Side-chain changes in a nanobody designed against a putative pterin-4-alpha-carbinolamine dehydratase

The site on this putative pterin-4-alpha-carbinolamine dehydratase from Sphaerotilaceae posed a problem of mixed chemistry. Its helices and loops placed leucine, methionine and alanine beside glutamine, glutamate and histidine, so a binder had to cover nonpolar surface without leaving buried polar groups unpaired. All structures and outcomes described here were computed, and none was measured in an experiment.

Target sequence: MTLADLPTHCSNEVTALSEAEVSDLLDQISGWRLTQGALERRINFPNFHQTMAFVNAVAQLANEQDHHPDMHIAYGRCVVRFNTHSVRGISVNDFICAQLVNAMQPTSA

Starting nanobody (VHH) sequence: DVQLVESGGGLVQPGGSLRLSCAASGRTARYMTMGWFRQAPGKAREFVVAIAPLGGTEDAVSLEGRFTISRDNAKNTVYLQINSLRPEDTAVYYCASGYSVESLLTGSPKYRPYWGQGTLVTVSS

A model of the two together, with the target as the first chain:
Amino acid sequence: MTLADLPTHCSNEVTALSEAEVSDLLDQISGWRLTQGALERRINFPNFHQTMAFVNAVAQLANEQDHHPDMHIAYGRCVVRFNTHSVRGISVNDFICAQLVNAMQPTSA
Amino acid sequence: DVQLVESGGGLVQPGGSLRLSCAASGRTARYMTMGWFRQAPGKAREFVVAIAPLGGTEDAVSLEGRFTISRDNAKNTVYLQINSLRPEDTAVYYCASGYSVESLLTGSPKYRPYWGQGTLVTVSS
Repeated sequence: MTLADLPTHCSNEVTALSEAEVSDLLDQISGWRLTQGALERRINFPNFHQTMAFVNAVAQLANEQDHHPDMHIAYGRCVVRFNTHSVRGISVNDFICAQLVNAMQPTSA
Repeated sequence: DVQLVESGGGLVQPGGSLRLSCAASGRTARYMTMGWFRQAPGKAREFVVAIAPLGGTEDAVSLEGRFTISRDNAKNTVYLQINSLRPEDTAVYYCASGYSVESLLTGSPKYRPYWGQGTLVTVSS
């Protein structure tokens, strides 16, 4: 399974990925790691205004996708965590959202 | 998924300007990086400019800032303003979307960006 095989939007018809599938997809996606049962990325910002612009964009994405992360917010940092509670693990939805979060990064950063 | 339709190509004189549009459909298009590429006859497709959902831009250094991208998220549309047109800008211009500028540039089978059908720009000599 590759990132290219994933759809661009989440669905409610998903299953838990195997450890091997999760490992293969993590090797293909920048900046995410598996930590305590969730895909996690830490993102730094120069100030709180830019941090919150990112946080609000992720919130809008999550509401549209009906797939929501945990977020831990500090002045210049956001930690985003995705998992899929309905399958008690990691699904393709977690990777779909992780890719969309990556696309929100400033291109010049 | 995402579908892209370019428009606005045509015949222009050297020194003129042209504005291309790329209408995107699909729920997630506005959360993706969008960009423009071009392919002149007999040449490889080359990167022109890209814009991230939060507004950051990146352009090809060789184009000297003559190409400006903008984005209207309410309309799911990106625009390419081309100024000071030269005959060497003659090409088919393609809109693309993906998860980063890097993923658009690689062309790797691992990354499959969405592409439009292209719109022809001809600059008369």

Residues were numbered sequentially along each chain, not by an antibody scheme, and all changes were in the binder. At the start, the binder's CDR1 loop reached from target T8 and H9 to target Q60, L61 and E64. CDR2 lay against target A103 and M104, and CDR3 met target Q99, L100 and A103.

The first mutant combined R30Y, Y31T, Y99F and R112N. In CDR1, R30 had formed a salt bridge with target E64, while Y31 had hydrogen-bonded to that glutamate and covered target Q60, L61 and M104. In CDR3, Y99 had rested on target Q99, L100 and A103, and R112 on target A4. Predicted affinity fell, and the starting design was kept. The mutant could not be placed reliably, though removing both partners of target E64 was a plausible cost.

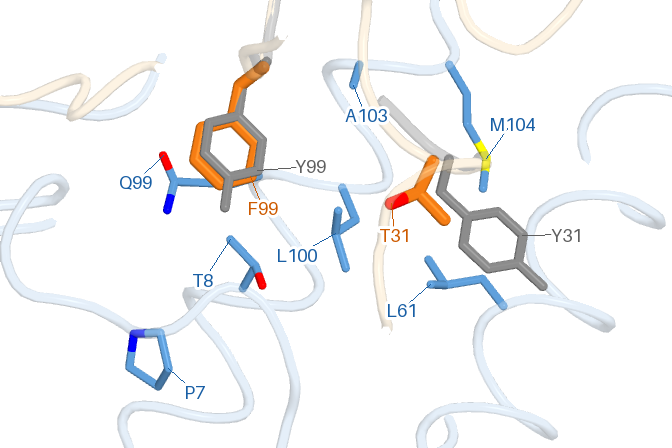
Y31T and Y99F are overlaid on the earlier pose near target L61, Q99, L100 and M104, with old side chains gray, new ones orange and target residues blue. Each close-up shows one of several predicted models, with close polar atoms joined by dashes; a bond that most other predictions lack is treated as absent in the text.

P53L replaced a CDR2 proline that had touched target A103 and M104. This change was predicted to stabilize the complex greatly and was carried forward. L53 lay against target M104 and formed a backbone hydrogen bond with it. Binder Y31, T33 and A52 gained contacts with target L100, A103 and Q105, respectively, while contacts with target T8 loosened. Leucine has the backbone NH and flexibility that proline lacks, which probably let the loop fit the end of the target helix more closely.

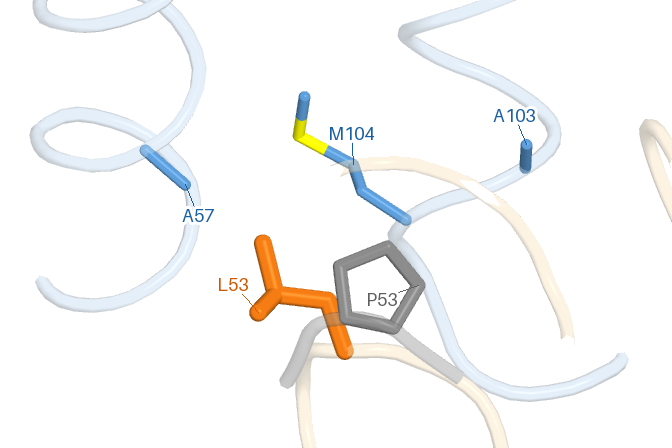
P53L is shown with target A57, A103 and M104.

V101L enlarged a CDR3 residue that had only grazed target T107. Predicted affinity was essentially unchanged, and the change was not kept. L101 found no steady partner, suggesting that the extra carbon covered little target surface.

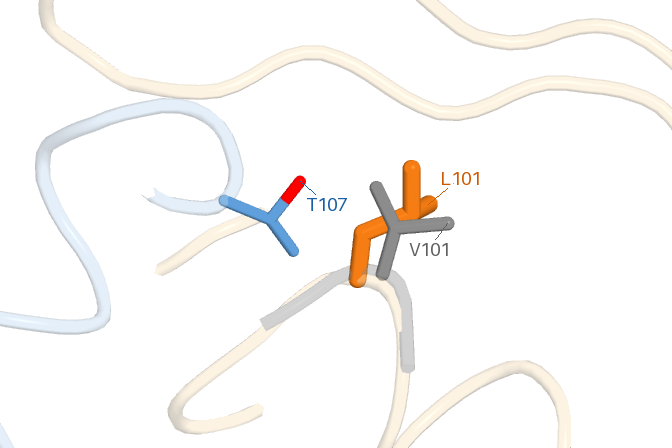
V101L is shown beside target T107.

R27Q, M32R, L54D and Y99L came together. R27 had touched target H9, and M32 target L100. L54 had nestled among target F54, A57, M104 and Q105, while Y99 had covered target Q99, L100 and A103. The mutant was a far poorer predicted binder than the best design so far and had no dependable pose. Placing charges at binder positions 32 and 54, against largely nonpolar surface, may have contributed.

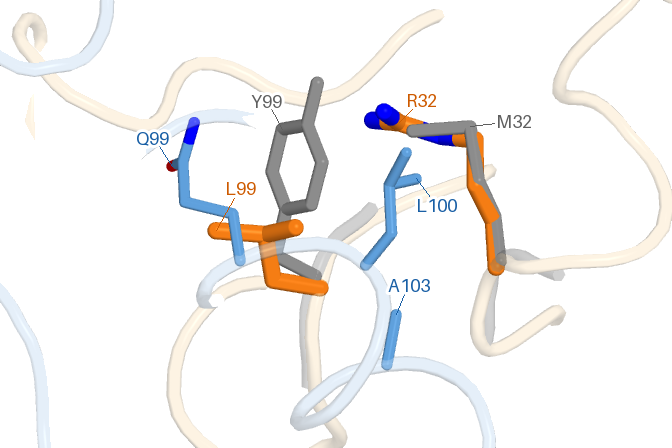
Y99L and M32R are overlaid on the earlier pose near target Q99, L100 and A103.

Another mutant carried L54S, E58F, Y99R and V101I. L54 and Y99 had occupied the patches around target M104 and L100, whereas E58 and V101 had merely brushed target T107. Predicted affinity fell sharply, and the binding geometry was uncertain. A small polar serine and a charged arginine probably suited those patches poorly, although neither was tested alone.

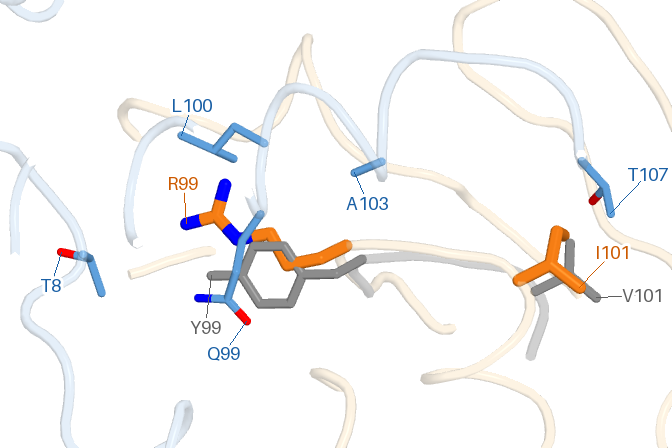
Y99R and V101I are overlaid on the earlier pose near target Q99, L100, A103 and T107.

V101L, L105A, Y111N and Y114F all lay in CDR3. Y111 had hydrogen-bonded to the backbone of target Q28, V101 and Y114 had skimmed target T107 and T8, and L105 had lacked a steady partner. The result was a better predicted binder, and all four changes were kept. L101 now met target P106 and F114 met target T8, while A105 and N111 made no lasting contact. Binder T28 regained its bond to the backbone of target T8, though Y31 and T33 lost their earlier gains. Closer packing at the edges may have helped, but V101L alone had been neutral and no single change could be credited.

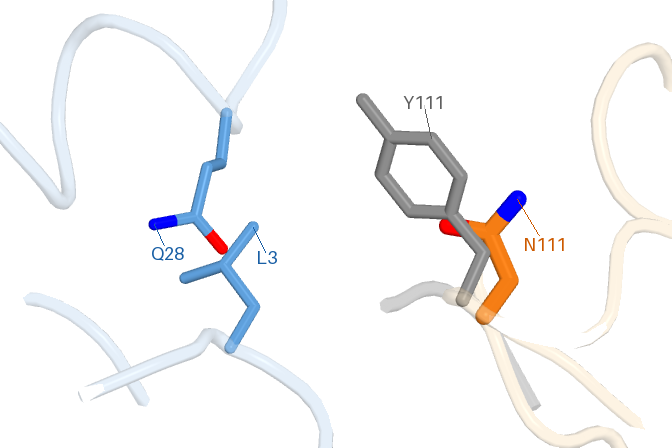
Y111N is shown with target L3 and Q28.

L54N was paired with Y99F. L54 had contacted target F54 and M104, and Y99 target Q99 and L100. The pair was predicted to destabilize the complex severely, and no reliable arrangement emerged. Either a polar amide on the nonpolar patch or loss of the tyrosine hydroxyl could have been responsible.

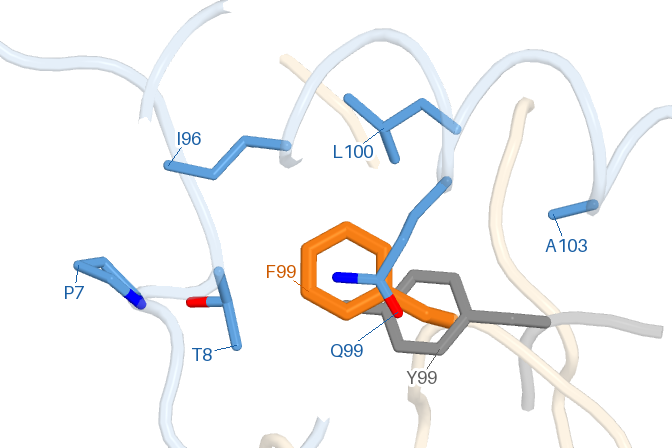
Y99F is shown among target T8, I96, Q99, L100 and A103.

Y99A, made alone, removed the ring that had lain across target Q99 and L100 at a position whose backbone bonded to target A103. Predicted affinity dropped steeply. A99 touched only target N102, and binder M32 lost its contact with target L100. This isolated change suggested that the tyrosine supplied important packing that a methyl group could not replace.

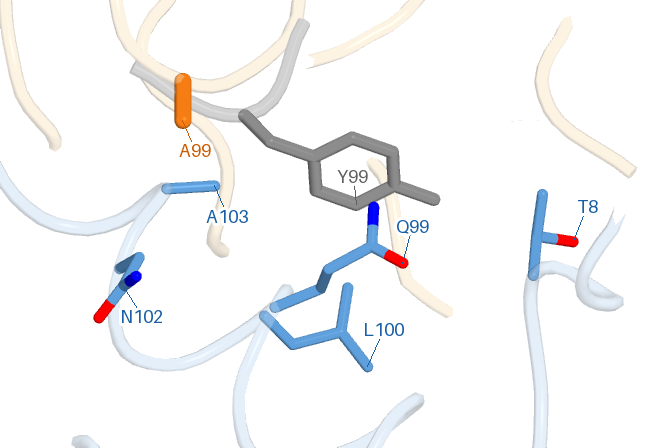
Y99A is shown with target Q99, L100, N102 and A103.

Y31I, T33V, A52R and L54Y spanned CDR1 and CDR2. Y31 had hydrogen-bonded to target E64 and T33 to the backbone of target A103. A52 had touched target Q105, and L54 target F54 and M104. This was a much poorer predicted binder, with an unresolved pose. The CDR1 changes removed hydrogen-bonding hydroxyls, and the bulkier CDR2 residues may have crowded the helix end.

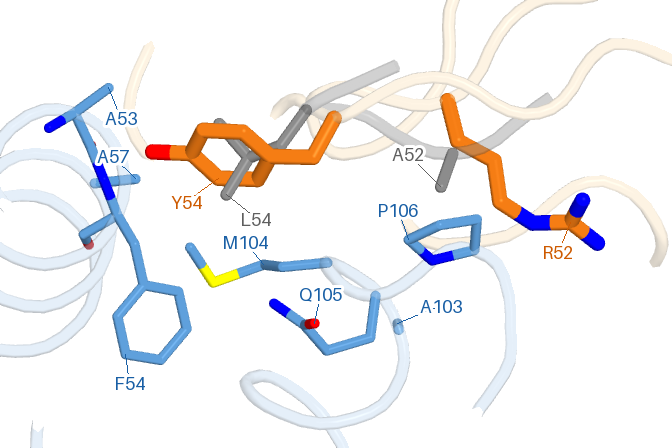
L54Y and A52R are shown with target F54, A57, M104 and Q105.

T28I, G55A, G98N and F114I followed. T28 had bonded to the backbone of target T8 and touched target H9 and L100, and F114 had leaned on target T8. G55 had no steady partner, and G98 had just reached target A103. Predicted affinity fell by a wide margin. I28 still packed in place but had no hydroxyl to offer, and I114 lost the target. A55 met target P106, while N98 stayed marginal. The added packing apparently did not repay the losses around target T8, though replacing glycines may also have strained the loops.

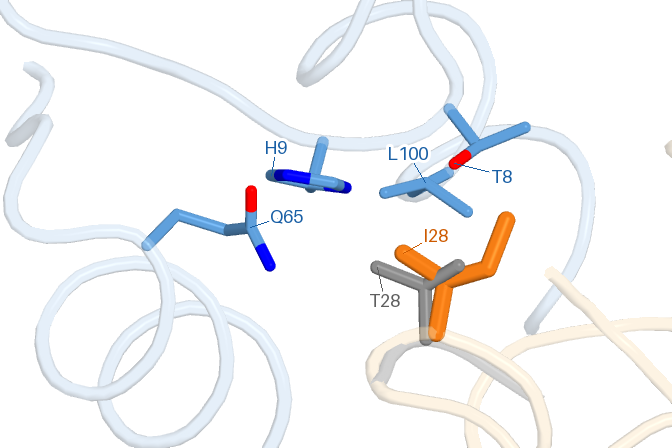
T28I is shown with target T8, H9, Q65 and L100.

M32F and Y99V altered residues that had both touched target L100, with Y99 also covering target Q99. Together they were predicted to destabilize the complex strongly. F32 still reached target L100. V99 did not, although it kept target Q99 and the backbone bond to target A103. As with Y99A, a shorter side chain probably covered too little of the helix, but M32F may have shared the cost.

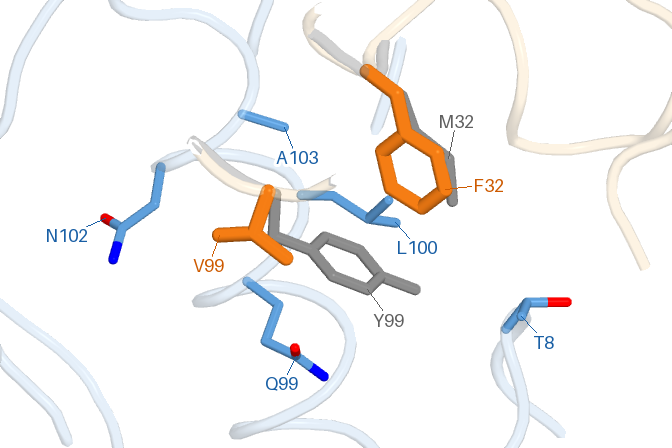
Y99V and M32F are shown with target Q99, L100 and A103.

In the mutant with R27F and F114L, the original arginine had packed against and hydrogen-bonded to target H9, and the original phenylalanine had touched target T8. Predicted affinity was far lower, and the mutant had no trustworthy placement. Both changes may have loosened the hold on the same target loop.

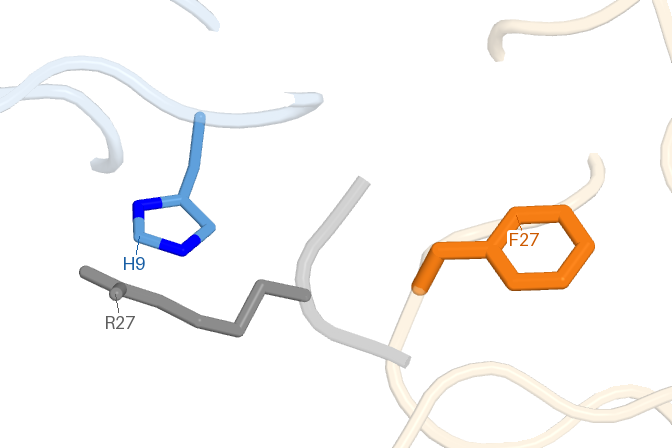
R27F is overlaid on the earlier pose beside target H9.

R27L, R30M, Y31G and Y99F were made together. R27 had bonded to target H9, R30 and Y31 had engaged target E64, and Y99 had covered target Q99 and L100. A far poorer predicted binder resulted, and its contacts could not be assigned. Every change removed a polar group, and glycine also removed the ring that had covered target L61, so several causes were possible.

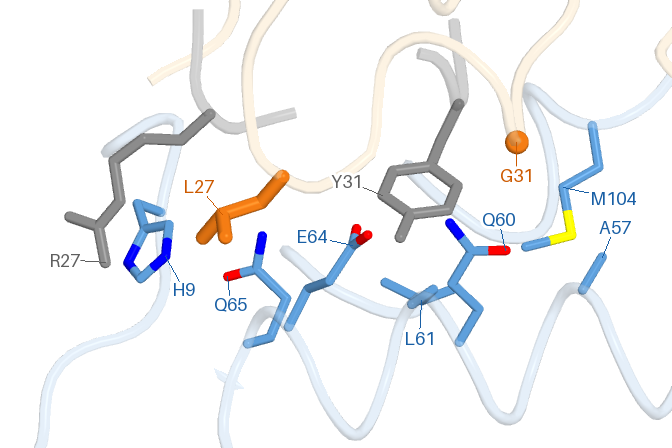
Y31G and R27L are shown with target H9, Q60, L61, E64 and M104.

G56A and P113I changed a CDR2 glycine that had brushed target P106 and a CDR3 proline with no steady target contact. Predicted affinity rose, and this mutant became the best design so far. A56 settled against target Q105, as did binder L101, while I113 stayed off the target. Binder Y31 gained a hydrogen bond to the backbone of target Q60, and binder N111 one to target Q99, although binder M32 drew back from target L100. The added methyl group, a CDR3 loop freed of this proline, or both may have improved the fit.

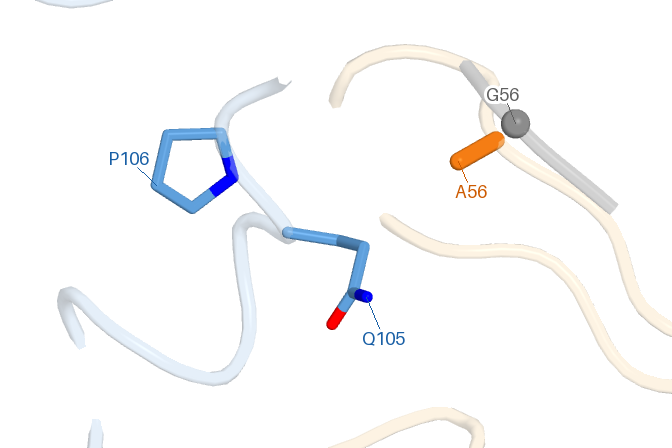
G56A is shown with target Q105 and P106.

Y31R and L54V were applied to that design. Y31 had bonded to target Q60 and E64 while covering target L61 and M104, and L54 had sat on target F54 and M104. Predicted affinity fell greatly, leaving no dependable pose. Arginine can pair with glutamate, but it may have been a poor substitute for a ring on this partly nonpolar surface. The shorter valine could also have contributed.

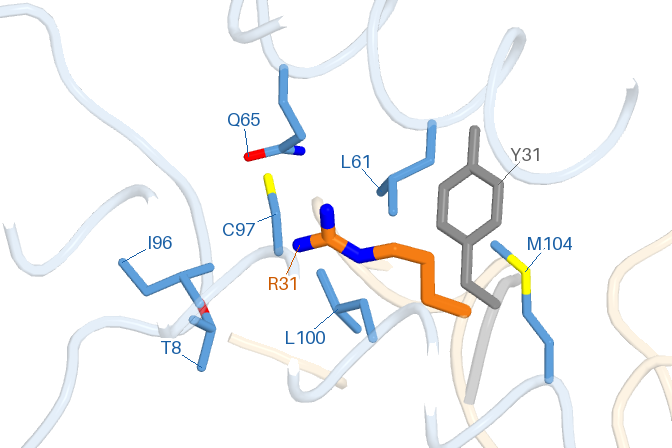
Y31R is overlaid on the earlier pose near target L61, Q65, L100 and M104.

A52K, Y99F, L101Q and R112Y formed the next mutant. A52 and L101 had both touched target Q105, Y99 target Q99 and L100, and R112 target A4. The set was predicted to destabilize the complex markedly, and its geometry remained unclear. Lysine may have been too large for the alanine's place. Every mutant containing Y99F had fared worse, but always alongside other changes, so the value of the hydroxyl stayed unproven.

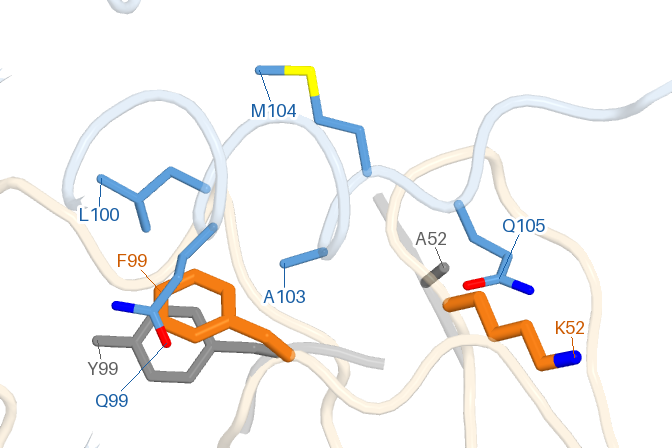
Y99F and A52K are overlaid on the earlier pose near target Q99, L100 and Q105.

Y99H and L101S replaced the tyrosine on target Q99 and L100 and the leucine on target Q105. The mutant was a poorer predicted binder. H99 preserved the packing and backbone bond and added a hydrogen bond to target Q99. However, S101 lost contact with the target, and binder Y31 let go of target Q60. Histidine seemed able to fill much of the tyrosine's place, but its effect could not be separated from that of the serine.

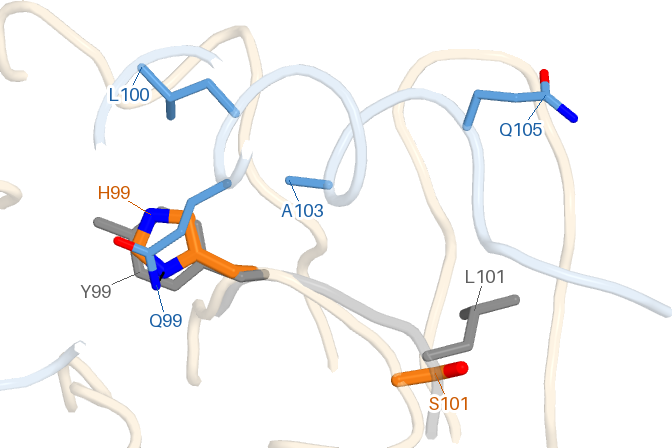
Y99H and L101S are shown with target Q99, L100, A103 and Q105.

M32I changed a residue that by then only grazed target L100 and A103. Predicted affinity declined. I32 made the same faint contacts, so these did not explain the result. Elsewhere, binder T28 lost target H9, and the bonds from binder Y31 to target Q60 and from binder N111 to target Q99 disappeared. The branched side chain may have shifted the neighboring loops.

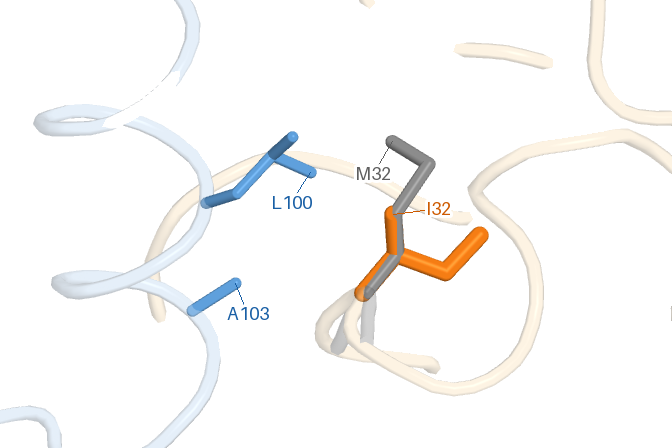
M32I is shown with target L100 and A103.

L54V was then combined with K110H. L54 had contacted target F54 and M104, and K110 target Q28. The pair was predicted to destabilize the complex. V54 kept its partners and added target A53, while H110 kept target Q28 and gained a backbone bond to target A4. However, binder A56 and L101 both left target Q105, and binder Y31 lost its bond to target Q60. These indirect losses may have outweighed the local gains.

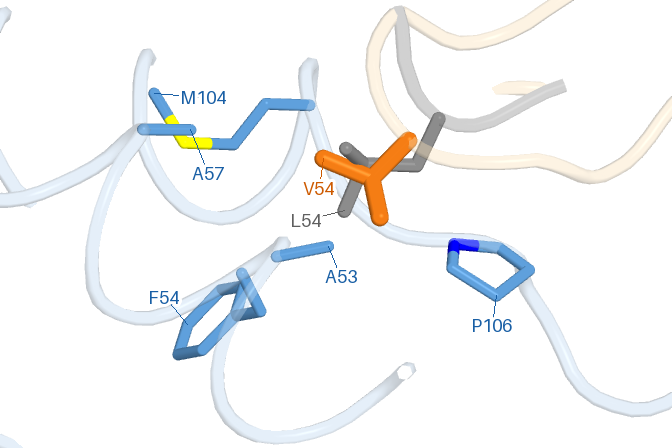
L54V is shown with target A53, F54, A57 and M104.

The best design overall carried P53L, G56A, V101L, L105A, Y111N, P113I and Y114F. It was a far better predicted binder than the starting nanobody, and its interface was modelled with confidence.

Final sequence: DVQLVESGGGLVQPGGSLRLSCAASGRTARYMTMGWFRQAPGKAREFVVAIALLGATEDAVSLEGRFTISRDNAKNTVYLQINSLRPEDTAVYYCASGYSLESLATGSPKNRIFWGQGTLVTVSS

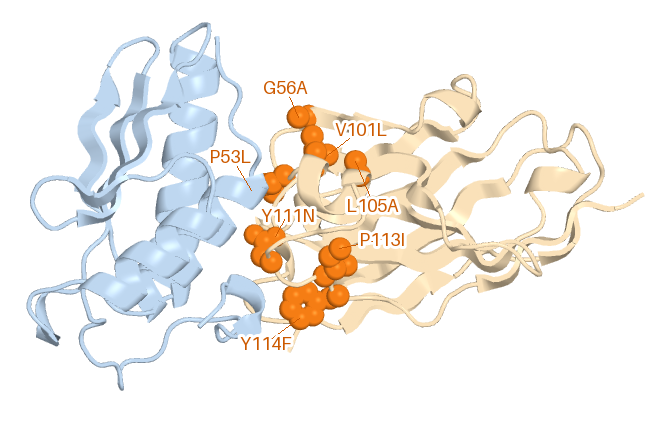
The whole final complex is shown with the target pale blue, the binder pale orange and side chains that differ from the start as orange spheres.

Overall, the predictions favored nonpolar cover over target L100 and M104, supported by backbone hydrogen bonds at the end of that helix. The clearest evidence came from single changes in the binder: leucine was preferred to proline at 53, tyrosine to alanine at 99, and methionine to isoleucine at 32. Combined changes pointed less directly to leucine at 54 against target F54 and M104, and to tyrosine at 31, with its ring on target L61 and a hydrogen bond to target E64. At the edges, the favored design placed binder R27, T28 and F114 around target T8 and H9, and binder A52, A56 and L101 around target Q105.

The predictions disfavored mutants with small, aliphatic or charged residues at binder position 99, polar residues at 54, long charged residues at 52, or a CDR1 stripped of its hydrogen-bonding groups. They also did not reward new local contacts that came with the loss of the binder's hold on target Q60 and Q105.